Student: The target is the SufBD protein from Eubacteriales, or possibly one domain of it.

Target sequence: MDVMMERLYDKDTSIAYQYLQELERISEENDSLYPFLERFYEMISNEKYVIRVRGFRLFCKQAKWDAQNQLDERMTSAMVILNDEKPTAVRQALKALEDVAKHKPVLANVMREHVRAIDYMQYKDSMQGLIKKDIDRLLAML

Starting 64-residue minibinder: MIDYMSMSFKELVQSLSKLYREILKNGGKPSAYIKRELKRVDKALDRLERARSSSSSAAAEEEQ

Where is the binding site?

Tutor: On a mostly helical surface, where the target's Val3, Met4, Tyr19, Ile26, Pro35 and Phe36 offer nonpolar packing among charged residues such as Glu6, Arg7 and Glu29. All structures and binding outcomes here are computed from models, not measured.

Student: What does L16R + R21S + A58H do to the binder?

Tutor: In its first helix, Leu16 packs on target Val3 and Met4, while Arg21 forms a salt bridge with target Asp31 and touches Pro35. Ala58, in the third helix, grazes target Ser14. Predicted binding is greatly reduced, with no reliable pose. Putting a charge against nonpolar residues may contribute.

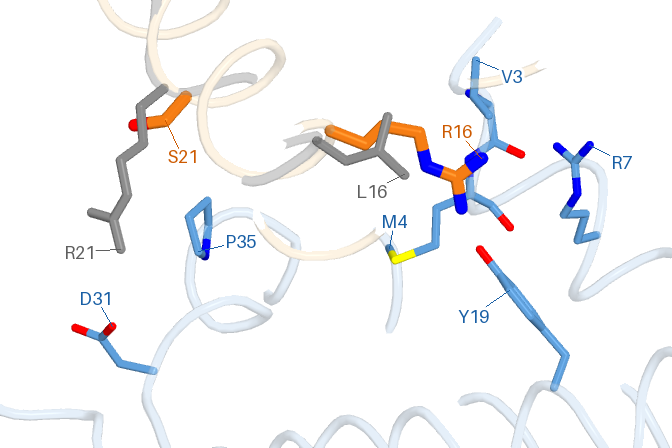
L16R and R21S overlaid on the parent pose near target Val3, Met4 and Asp31, with old side chains gray, new ones orange and target residues blue. Here and below, any dashes link polar atoms that lie close in one sampled model; some don't hold up in repeat predictions, and the text doesn't count them.

Student: And R21N + L45G?

Tutor: Besides Arg21, this replaces Leu45, which lies against target Arg7 from the second helix. The pair is predicted to be very damaging, and no convincing complex emerges. Glycine offers no side chain for packing and may loosen the helix.

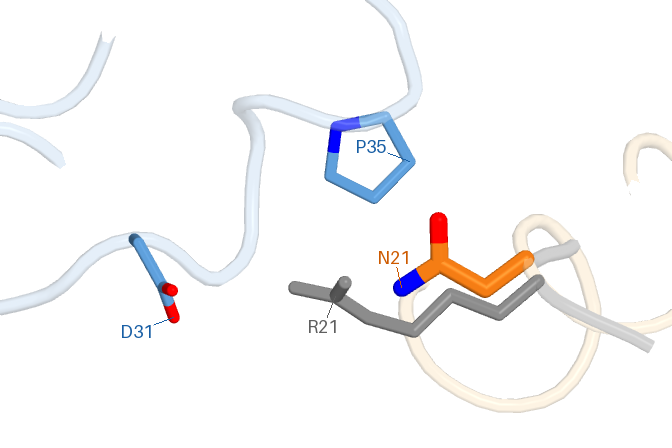
R21N overlaid on the parent pose beside target Asp31 and Pro35.

Student: What about D42F + S54I?

Tutor: Both sit in the second helix. Asp42 pairs with target Arg7 and touches Val3, but lies near the like-charged Glu6; Ser54 has no lasting contact. Predicted binding is much weaker, and the placement is uncertain. Phenylalanine may be too bulky and nonpolar beside Arg7.

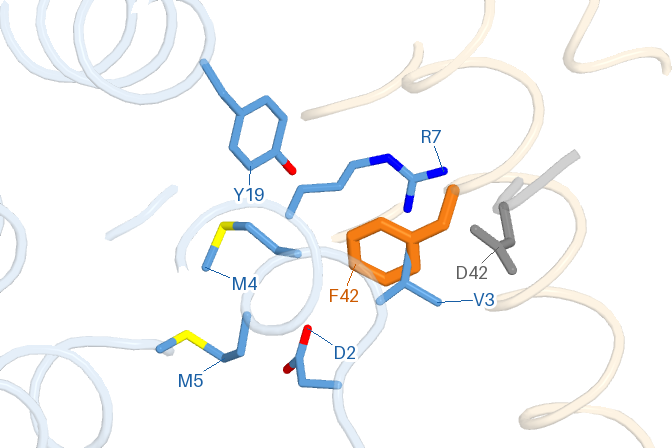
D42F overlaid on the parent pose near target Val3 and Arg7.

Student: How does R21Y + L45Q fare?

Tutor: These residues again face target Asp31 and Pro35, and Arg7, respectively. The variant is far less likely to bind, by the model, which finds no dependable pose. Either replacement could be responsible.

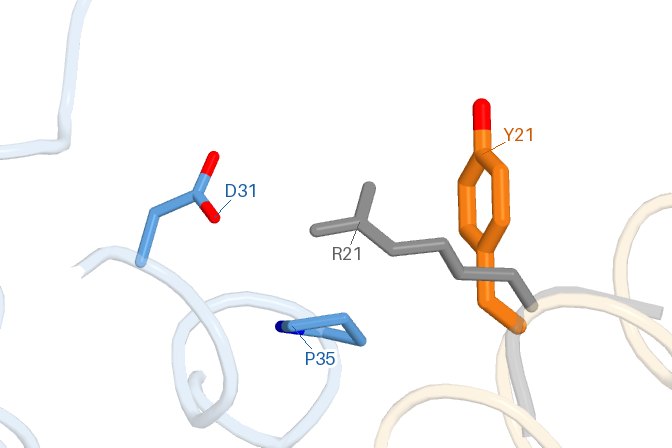
R21Y overlaid on the parent pose beside target Asp31 and Pro35.

Student: What happens with Q14M + S17T + A58M?

Tutor: Gln14 brushes target Asn30 and Ser32, Ser17 hydrogen-bonds to that serine's backbone, and Ala58 grazes target Ser14. Predicted binding is improved, making this the parent sequence. Met14 now packs on target Ile26 and Thr17 on target Met4 and Ser32, while Met58 has no steady partner. The added nonpolar packing plausibly helps, though no mutation is isolated.

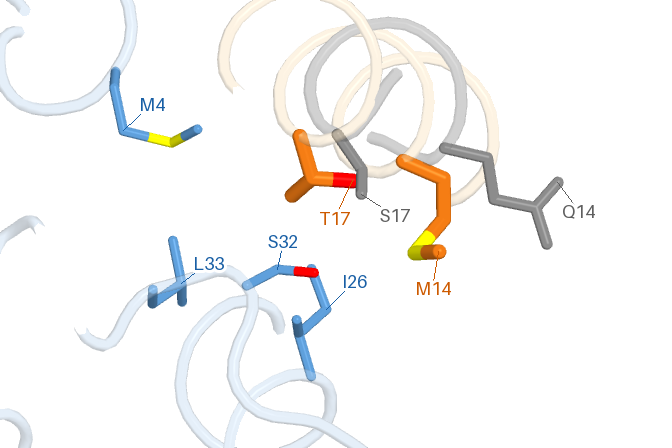
S17T and Q14M near target Met4, Ile26 and Ser32, with the old binder overlaid on the new pose.

Student: And L16Y + T17G?

Tutor: Leu16 rests on target Val3 and Met4, and Thr17 on Met4 and Ser32. Predicted binding is essentially unchanged, so the parent stays. In a shifted pose, Tyr16 hydrogen-bonds to target Asp2 and the Val3 backbone and packs on Met4 and Phe36. That may offset glycine's minimal contact.

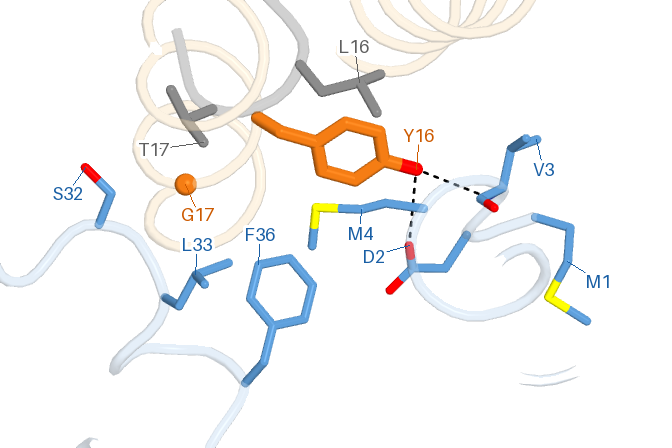
L16Y and T17G near target Asp2, Val3, Met4, Ser32 and Phe36.

Student: What of R21L + E49Y?

Tutor: Arg21 now only skims target Ser32. Glu49, in the second helix, forms a salt bridge with target Arg7 and touches Ile15, though near the negative Asp10. Predicted binding is sharply reduced, leaving no trustworthy pose. Losing the charge pair is one possible cause.

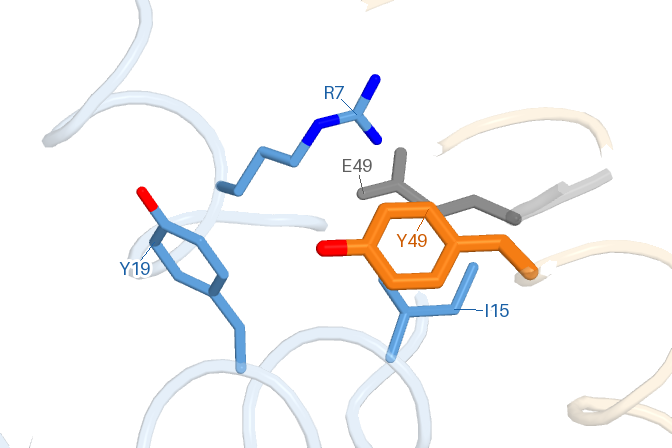
E49Y near target Arg7, Ile15 and Tyr19.

Student: How about P30A + M58A + E61A?

Tutor: Loop residue Pro30 and Met58 lack steady contacts, while Glu61, in the third helix, packs on target Tyr17 and pairs with Arg54. This variant is predicted to be highly damaging, with no settled pose. The lost salt bridge or a more flexible loop might explain it.

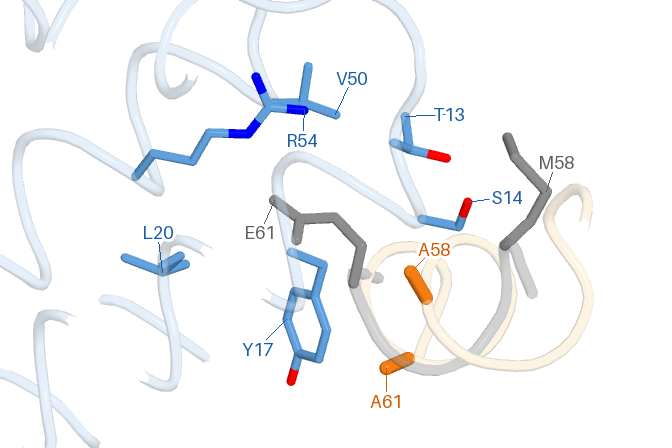
E61A and M58A near target Ser14, Tyr17 and Arg54.

Student: And D46G + R52A?

Tutor: In the second helix, Asp46 forms a salt bridge with target Arg7, and Arg52 hydrogen-bonds to target Gln18. Predicted binding is weaker. Gly46 hardly reaches Arg7, and Ala52 packs on target Ile15 instead, which probably cannot replace two polar interactions.

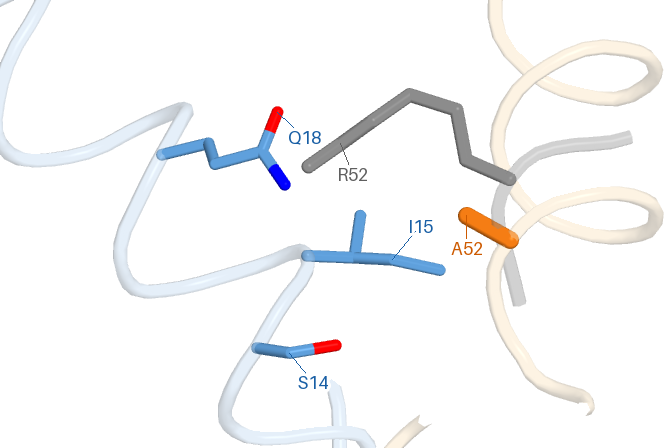
R52A near target Ser14, Ile15 and Gln18.

Student: What does L45A + S57A + A60G do?

Tutor: Leu45 packs on target Arg7; Ser57, in a loop, and Ala60, in the third helix, lightly touch target Ser14 and Tyr17. By the model, this variant is much less likely to bind, and its pose is unresolved. Leu45 has the most contact to lose, making it a suspect.

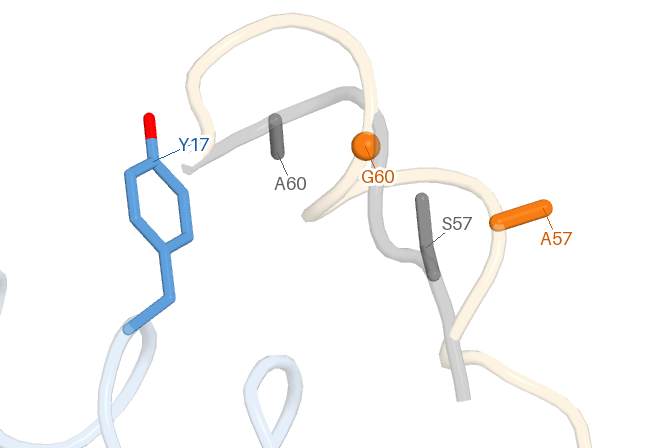
S57A and A60G near target Tyr17.

Student: What about D42N + S55T?

Tutor: Asp42 still pairs with target Arg7 close to Glu6, and loop residue Ser55 makes no regular contact. Predicted binding is greatly improved, and this becomes the parent sequence. Asn42 hydrogen-bonds to Arg7, while Thr55 has no steady partner. The pose shifts, moving binder Leu16 onto target Tyr19 and letting binder Arg21 bond to the target's Ser32 backbone. Asparagine probably relieves repulsion from Glu6 while keeping a polar link that phenylalanine could not offer.

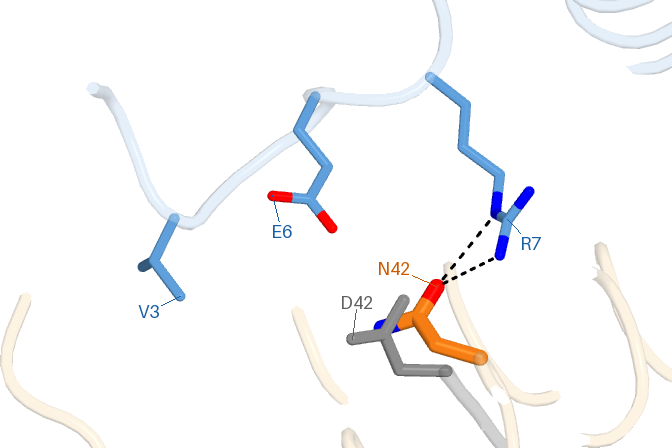
D42N beside target Val3, Glu6 and Arg7.

Student: And S15A + D46L + E61A?

Tutor: Of these, only Asp46 has a steady contact, its salt bridge to target Arg7. Predicted binding falls steeply. Leu46 scarcely touches Arg7, neither alanine gains a partner, and the pose moves. As with glycine here, the missing negative charge is a likely cause.

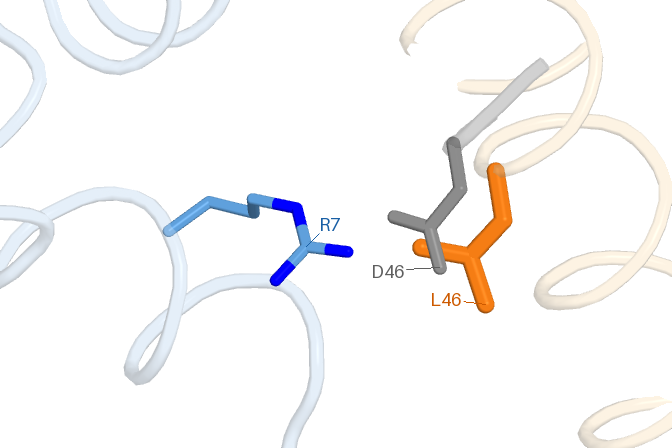
D46L beside target Arg7.

Student: How does F9Y + E62K fare?

Tutor: Phe9, in the first helix, packs on target Gln18 and Glu22; Glu62, in the third, has no lasting contact. The pair is predicted to be advantageous and becomes the parent sequence. Tyr9 keeps that packing and adds a hydrogen bond to the target's Tyr19 backbone, while Lys62 grazes target Tyr49. The new hydroxyl seems the likelier contributor.

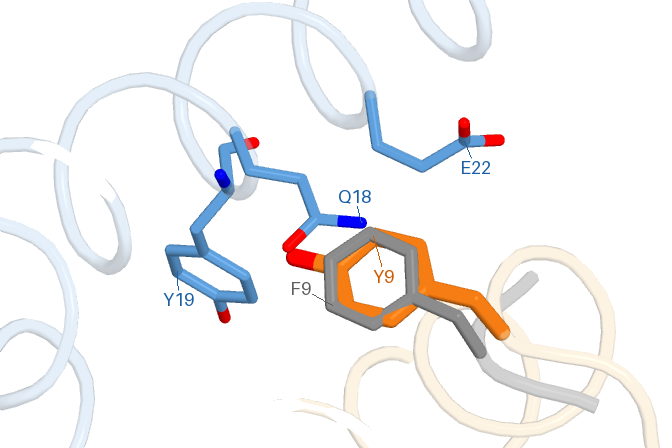
F9Y among target Gln18, Tyr19 and Glu22.

Student: What happens with Y9Q + R21W?

Tutor: Tyr9 makes the contacts just described, and Arg21 bonds to the target's Ser32 backbone and packs on Phe36. Predicted binding is far weaker, without a credible pose. Glutamine may miss the ring's packing, and tryptophan may fit poorly against the target's loop.

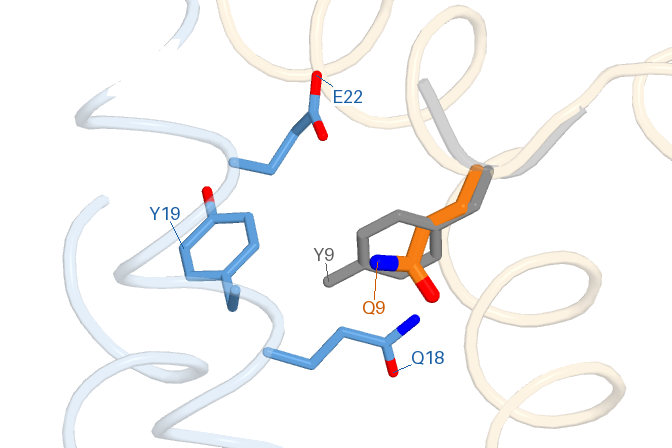
Y9Q overlaid on the parent pose near target Gln18, Tyr19 and Glu22.

Student: And L16Y + R21N + L24I?

Tutor: Along the first helix, Leu16 touches target Tyr19, Arg21 holds Ser32 and Phe36, and Leu24 covers Met4, Pro35 and Phe36. Predicted binding is heavily reduced. Tyr16 moves to target Met4, Asn21 keeps Ser32 but loses Phe36, and Ile24 loses Met4. Binder Tyr9 also loses its hydrogen bond, so several losses may add up.

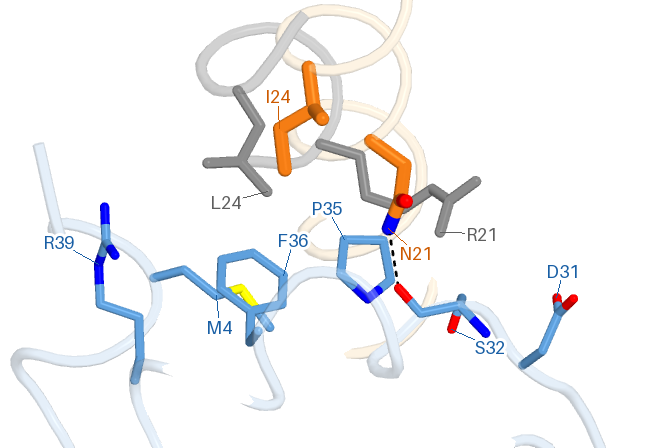
R21N and L24I near target Met4, Ser32, Pro35 and Phe36.

Student: What of L24V + E63D?

Tutor: Leu24 covers that same nonpolar patch, and Glu63, at the binder's tail, brushes target Tyr49, Thr88 and Gln92. The variant is much less likely to bind, by the model. Neither new residue holds a steady contact. Valine is probably too short, and like isoleucine it branches closer to the backbone than leucine does.

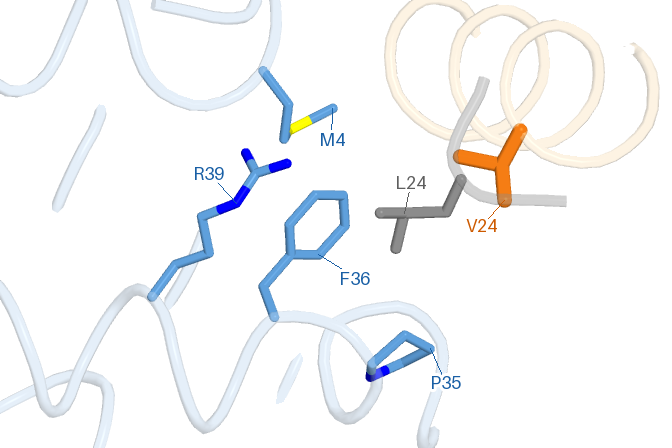
L24V near target Met4, Pro35 and Phe36.

Student: And Y20W + E61I?

Tutor: Tyr20, in the first helix, packs on target Met4 and Phe36, while Glu61 has no steady partner. The combination is predicted to be severely damaging. Trp20 keeps both contacts and adds target Asp2 and Val3, Ile61 gains none, and binder Leu24 loses target Met4. Crowding is possible, but the contacts don't explain so large a drop.

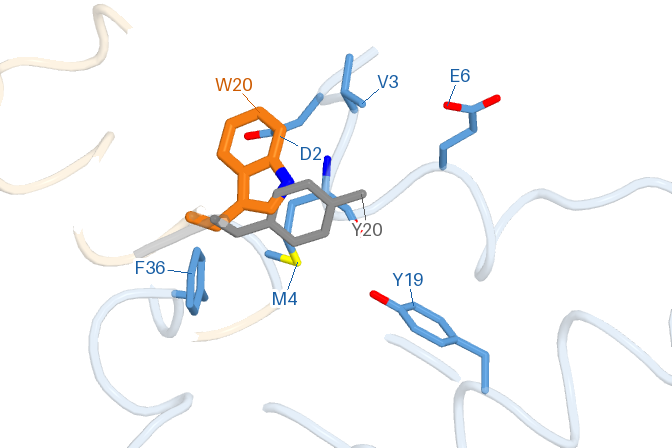
Y20W among target Asp2, Val3, Met4 and Phe36.

Student: Which design is best overall?

Tutor: The one carrying F9Y + Q14M + S17T + D42N + S55T + A58M + E62K. Its modelled interface is confident, and predicted binding is much stronger than at the start.

Final sequence: MIDYMSMSYKELVMSLTKLYREILKNGGKPSAYIKRELKRVNKALDRLERARSSTSSMAAEKEQ

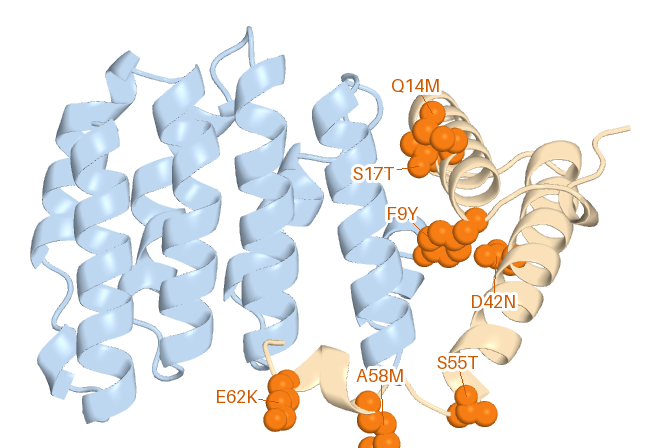
The final complex, with the target pale blue, the binder pale orange and side chains that differ from the start as orange spheres.

Student: So what does this target want from a binder?

Tutor: The predictions favor a first helix that supplies packing: Tyr9 against target Gln18 and Glu22, with a hydrogen bond to the Tyr19 backbone; Val13 and Leu16 on target Tyr19; Met14 on target Ile26; and Tyr20, Ile23 and Leu24 over the target's Met4, Pro35 and Phe36 patch. Binder Thr17 and Arg21 meet the target's Ser32 loop, and Lys10 pairs with target Glu29.

On the second helix, they favor surrounding target Arg7 with neutral, polar Asn42, nonpolar Leu45 and acidic Asp46 and Glu49, while Arg52 bonds to target Gln18. Since mutations always came in groups, the cautions are inferences: avoid negative charge beside target Glu6, bulky rings at binder position 42, tryptophan at 20, valine or isoleucine at 24, and replacing binder Arg21, Leu45, Asp46 or Glu49.